A nanobody against the bacterial UPF0102 protein Flexsi_2194

This site on Flexsi_2194 mixes aliphatic and aromatic side chains with arginines, glutamates and a glutamine. The chemical problem is to cover nonpolar surface without stripping water from polar groups that then have no partner.

Target sequence: MFTQKRGKEGEKKAEQFLRKKGYQIIARNYRTPVGEIDIIAEKNGELVFIEVKKRSSSKFGIGAEAVTAQKQNKIIRSAQLYMKRFCEGETNCRFDVISIDAKNIRHIENAFTA

Starting nanobody: QVQLVESGGALVQPGGSLRLSCAASGFTPHHVAMRWYRQAPGKEREWVAYIDLINGDTSYEDSVKGRFTISRDDARNTVYLQMNSLKPEDTAVYYCAKGYPYSDSEESMSWGQGTQVTVSS

Computed backbone of the complex, before any changes:
Amino acid sequence: MFTQKRGKEGEKKAEQFLRKKGYQIIARNYRTPVGEIDIIAEKNGELVFIEVKKRSSSKFGIGAEAVTAQKQNKIIRSAQLYMKRFCEGETNCRFDVISIDAKNIRHIENAFTA
Amino acid sequence: QVQLVESGGALVQPGGSLRLSCAASGFTPHHVAMRWYRQAPGKEREWVAYIDLINGDTSYEDSVKGRFTISRDDARNTVYLQMNSLKPEDTAVYYCAKGYPYSDSEESMSWGQGTQVTVSS
């Protein structure tokens, strides 16, 4: 039986980008029954849940980088499960988007809130 | 802050088995990987085994693959190293360390005090 993890070249680029900005990577492709988080990272005591979006074109505009409300809810619910298992007390957190196309990486801090 | 206490080190004969324990108390945010290291007399400390506490993934240094198994008991906040088919070259002080899963920076890890394993006739 062949089980193939899809290579996520965009996620590797996002991870490298985050490391250069001083983030510590905590988890990759964190799966829960309610959704998946592409990258979990930490910087300066703040926990960051990151959605990586790969763009096939250099479109401009907020809509091209937006995460749907349904996807946002799945990410938020998965983050709550992560924090319940692995964090003590209240932990500062935020939700970011990293948008990647052939030419650019855009890091949108606090792209949505819970 | 986390405190790590290793136990289980002993004198054993070649071919014997030991189980080391690493009990964690306290808390260090986001340190969700546990590692075993060892240091033989006059040698540099070397990595032995790794476990990711989020997804359960493990990895091992080549010379111990098939003989050593890292495992965990989340309820007891404890990680184990089962060591089988022990050889004289396994003689060392064994340390557990807790840190980030995708960084091998030893300076960022929390360390235990170590437990002595001696394999000798």

All structures and outcomes here reflect a computed view of the interface, not a laboratory measurement. Residues are numbered sequentially along each chain, not by an antibody scheme. Every mutation is in the binder, and each variant is compared with the reference, meaning the best design so far.

1. Once V32→I is in the sequence, predicted affinity is lower. In CDR1, V32 only grazes target I26, Y82 and F86, and the isoleucine variant cannot be placed with confidence. There may be less room here than such light contact suggests. Valine stays.

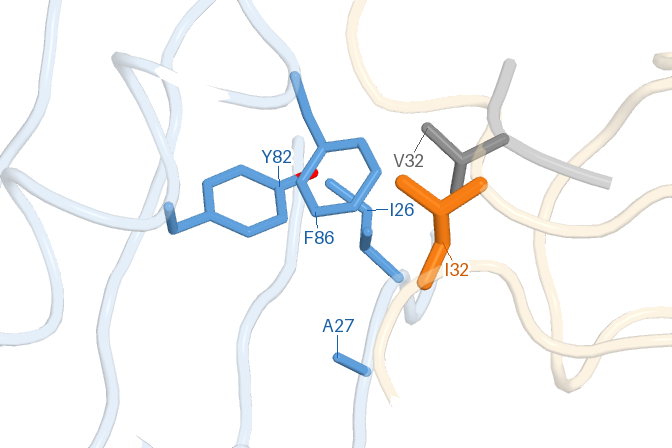
V32→I, with the old side chain gray, the new one orange, and target I26, A27, Y82 and F86 blue. Throughout, dashed lines are the polar contacts of just the one model drawn; the text goes by what most predictions agree on, which may be fewer bonds.

2. Following S103→D, modelled binding is enhanced. The CDR3 serine scarcely reaches target Q24, whereas aspartate rests against it and forms a hydrogen bond. A carboxylate is a good acceptor for a glutamine amide, which plausibly explains the gain. Binder F27 also picks up target F86. This variant becomes the reference.

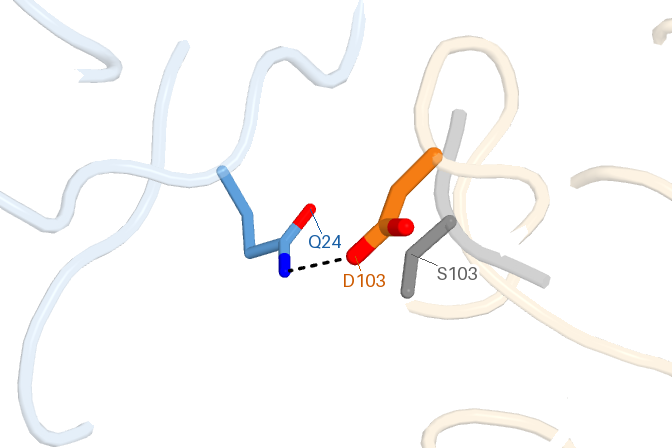
S103→D beside target Q24.

3. Once T28→S is made, the predicted interaction is about as strong as before. The CDR1 threonine has no consistent partner, and serine just brushes target F86. Binder P29 gains a backbone hydrogen bond to target Y82, and binder V32 settles against target F86. Meanwhile, binder F27 loses target F86 and C87, and binder Y102 loses its backbone hydrogen bond to target R19. These shifts may cancel, and threonine is kept.

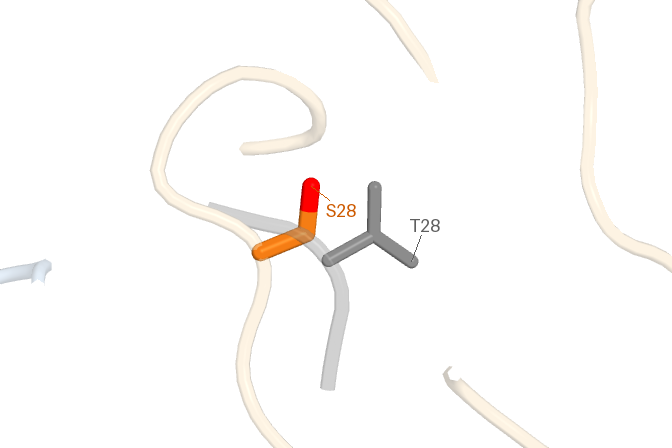
T28→S, with no target residue near enough to draw.

4. For the binder carrying Y102→W, association is predicted to be strongly disfavored. In CDR3, Y102 lies against target I25 and R28 and makes a backbone hydrogen bond to target R19. Tryptophan leaves the binding mode uncertain. Aromatic character alone seems insufficient, perhaps because the site fits the particular shape of tyrosine.

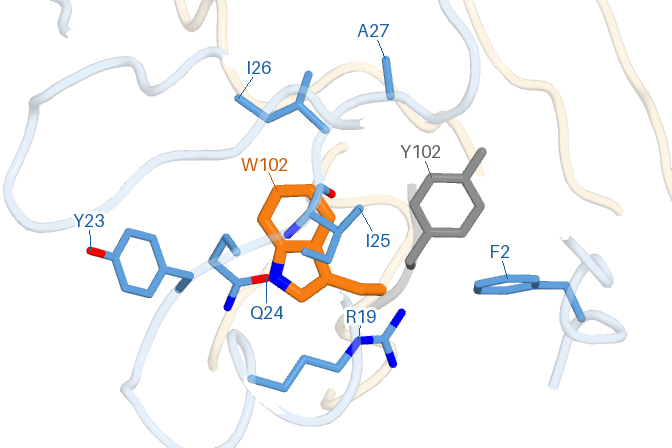
Y102→W overlaid on the reference pose, near target R19, Q24, I25 and I26.

5. With S108→L, the binder is predicted to hold the target more tightly. This CDR3 serine makes no lasting contact, and leucine only skims target Q24, while binder F27 loses its contacts with target F86 and C87. The contacts do not explain the improvement. L108 joins D103 in the reference.

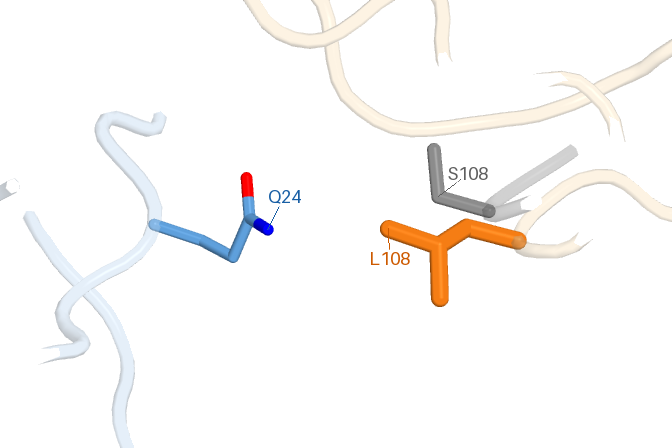
S108→L beside target Q24.

6. Once F27→L, Y102→L and L108→Q are in the sequence, computed affinity is far lower. In the reference, CDR1 residue F27 meets target E88, binder Y102 meets target I25 and R28, and binder L108 grazes target Q24. The variant has no reliable placement. Losing two flat rings could be costly, but the three effects cannot be separated.

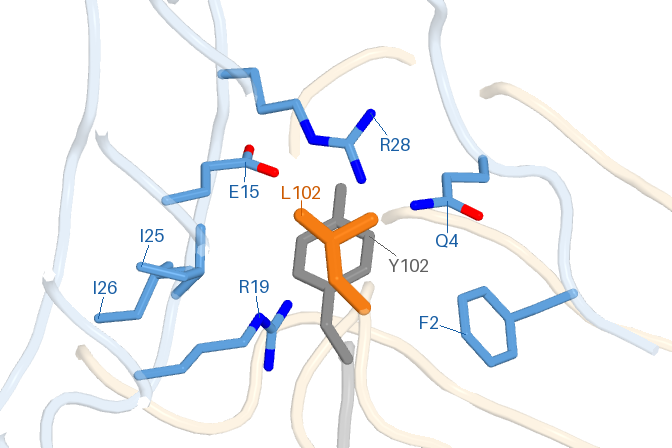
Y102→L among target R19, I25, I26 and R28.

7. Following F27→N, Y100→S and Y102→V, predicted binding is greatly reduced. In CDR3, Y100 covers target Q24 and I26 and hydrogen-bonds to target E42. Serine keeps a hydroxyl but lacks the reach, and the other mutations remove the rings that meet target E88, I25 and R28. No convincing complex emerges, probably reflecting the combined loss of surface.

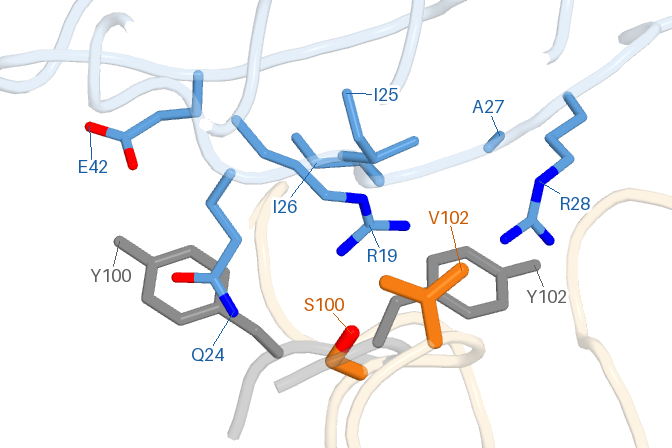
Y102→V and Y100→S near target Q24, I25, I26, R28 and E42.

8. Once L53→R is made, the modelled interaction is severely undermined. In CDR2, L53 lightly touches target R85 and F86, and with arginine the binder's position is unresolved. A likely difficulty is the positive charge, which could repel target R85 or lose hydration against nearby nonpolar surface. Leucine stays.

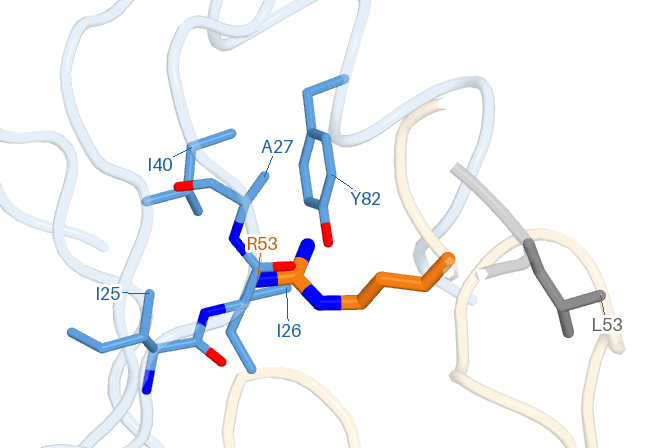
L53→R overlaid on the reference pose, near target I25, I26, A27, I40 and Y82.

9. For the binder carrying H30→Y, I54→V and L108→R, association is predicted to be strongly favored. In CDR1, tyrosine keeps histidine's contacts with target I26 and E42 and exchanges target L47 for G45. In CDR2, valine gives up target I26 but still meets target Y30 and F86. Binder residues 53 and 54 both gain backbone hydrogen bonds to target R85, perhaps because a shorter side chain lets the loop sit closer. Binder Y100 adds packing against target E42, while the new arginine, like leucine, only brushes target Q24. No single mutation can take the credit, and all three enter the reference.

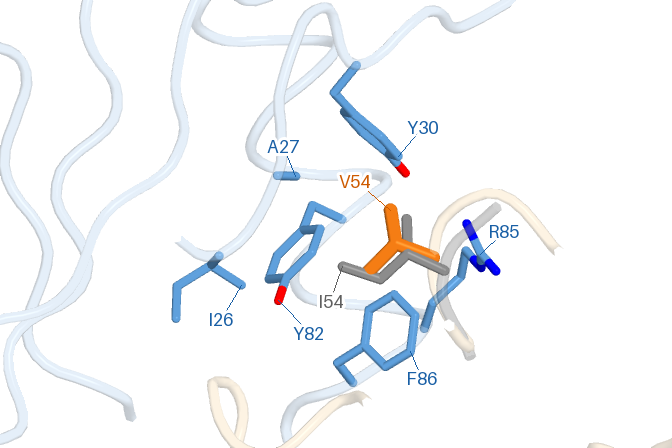
I54→V among target I26, Y30, Y82, R85 and F86.

10. With Y102→L, the binder is expected to bind far less tightly. Leucine retains target I25 but loses target R28, and binder D103 no longer packs against target Q24. Made alone this time, the mutation suggests that hydrophobicity is not enough. A tyrosine ring offers arginine a flat, electron-rich face that leucine cannot supply.

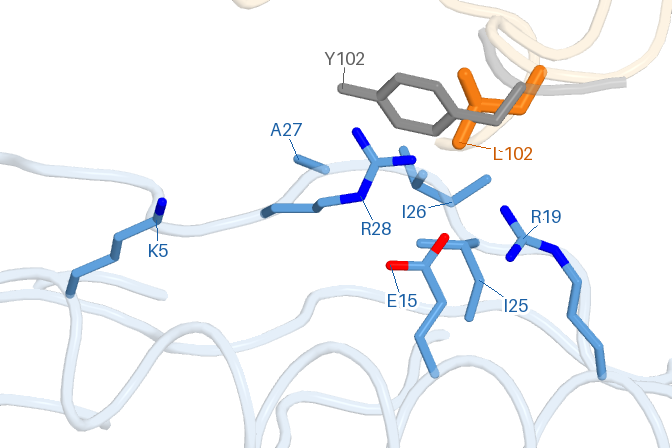
Y102→L near target R19, I25, A27 and R28.

11. Once V54→E is in the sequence, predicted affinity is much lower. Valine nestles against target Y30 and F86, with a backbone hydrogen bond to target R85, while the glutamate variant has no dependable pose. A nearby arginine might seem to invite an acid, but burying a carboxylate against aromatic rings probably costs more than a salt bridge could repay.

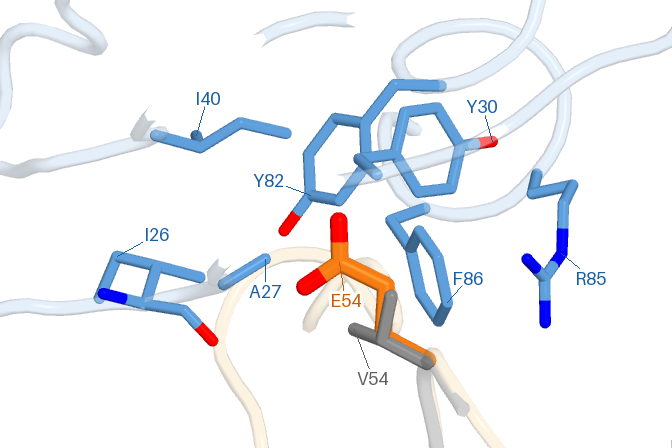
V54→E overlaid on the reference pose, near target Y30, Y82, R85 and F86.

12. Following Y30→R, computed binding is sharply reduced. The binder's Y30 lies across target I26, E42 and G45, and arginine yields no well-defined complex. Although it could in principle pair with target E42, its flexible, charged chain is presumably a poor substitute for a ring over target I26.

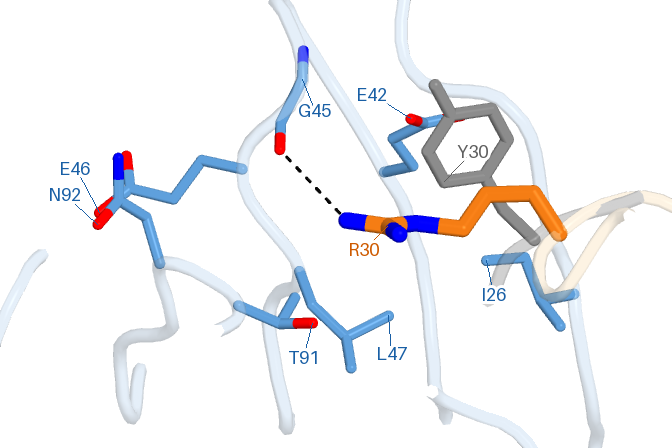
Binder Y30→R near target I26, E42, G45 and L47.

13. Once V54→T, D57→Y and Y102→M are made, the predicted interaction is greatly weakened. The variant cannot be positioned reliably. Threonine puts a hydroxyl where valine meets target Y30 and F86, and methionine removes the ring beside target I25 and R28. Either could hurt. Binder D57, in CDR2, has no regular contact to lose, but its share is unknown.

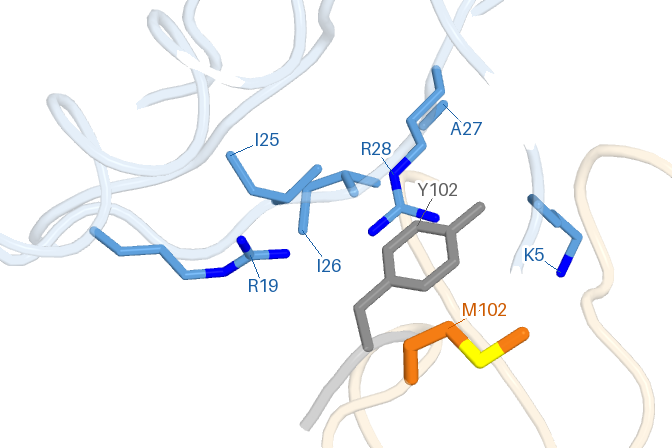
Y102→M overlaid on the reference pose, near target R19, I25 and R28.

14. For the binder carrying Y30→F, A33→V and V54→I, modelled association is heavily disfavored. Phenylalanine keeps target E42 and G45 but trades target I26 for L47 and T91. Isoleucine keeps target Y30 and F86 and reaches target I26, but loses the backbone hydrogen bond to target R85. CDR1 position 33 makes no stable contact either way. Binder V32 gains target I26, and binder Y100 loses packing against target E42. Several contacts gained in variant 9 are thus undone, which may explain why conservative mutations together cost so much.

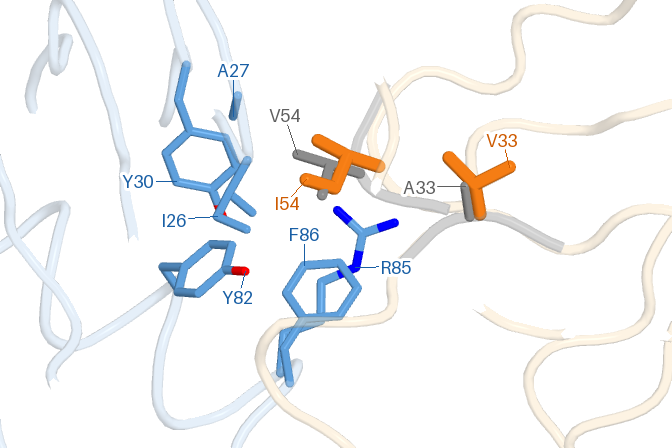
V54→I and A33→V with target I26, Y30, Y82, R85 and F86.

15. With R108→L, the binder is predicted to bind about as tightly. Both side chains merely skim target Q24, though binder F27 gains target F86. This suggests that the gain in variant 9 comes mainly from position 30, position 54 or both. The reference keeps arginine.

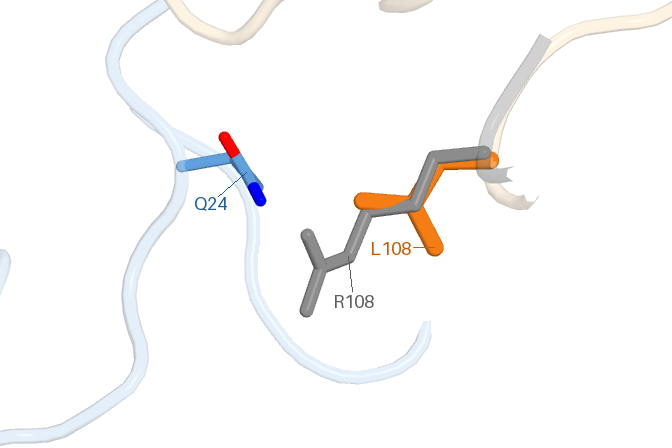
R108→L beside target Q24.

16. Once T28→I, V32→D and V54→M are in the sequence, expected affinity is far lower. All three original residues meet target F86, the threonine only lightly, and binder V54 also engages target Y30 and R85. The variant has no trustworthy placement. A charge beside the phenylalanine ring and a longer chain at position 54 are both plausible causes, but neither is isolated.

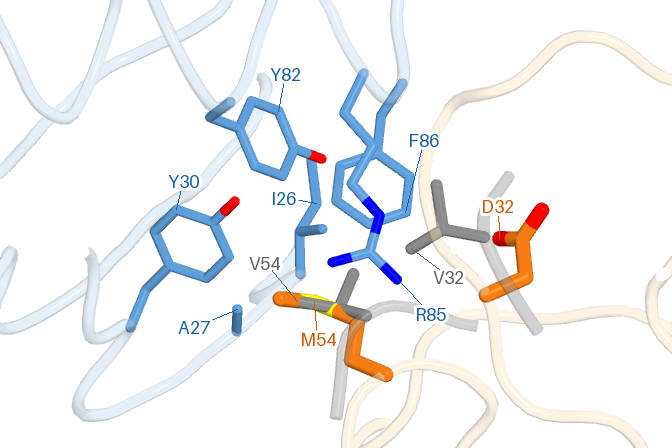
V54→M and V32→D near target I26, Y30, Y82, R85 and F86.

The best design overall is variant 9, predicted to bind far better than the start and with a confidently modelled interface. Its net mutations are H30→Y, I54→V, S103→D and S108→R.

Final sequence: QVQLVESGGALVQPGGSLRLSCAASGFTPYHVAMRWYRQAPGKEREWVAYIDLVNGDTSYEDSVKGRFTISRDDARNTVYLQMNSLKPEDTAVYYCAKGYPYDDSEERMSWGQGTQVTVSS

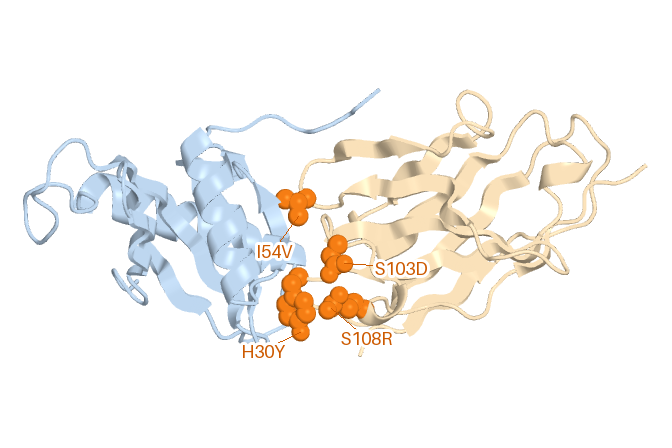
The final complex, with the target pale blue, the binder pale orange, and side chains that differ from the start as orange spheres.

The predictions favor rings along the target's strands. Binder Y102 covers target I25 and R28, and neither leucine nor tryptophan substitutes for it. Binder Y30 and Y100 both meet target I26 and E42, with binder P101 also on target I26. Aspartate at binder position 103 supplies a hydrogen bond to target Q24. At peripheral position 108, leucine is preferred to serine, and arginine does about as well as leucine.

Against the target's helix, the predictions favor compact nonpolar side chains: valines at binder positions 32 and 54 on target F86, with the CDR2 backbone bonded to target R85. Binder F27 and P29 extend the interface onto the adjoining target loop. The predictions disfavor extra bulk at binder position 32, arginine at 30 or 53, and glutamate at 54. Where the binder covers nonpolar surface, even an opposite charge nearby on the target does not appear to justify a charged side chain.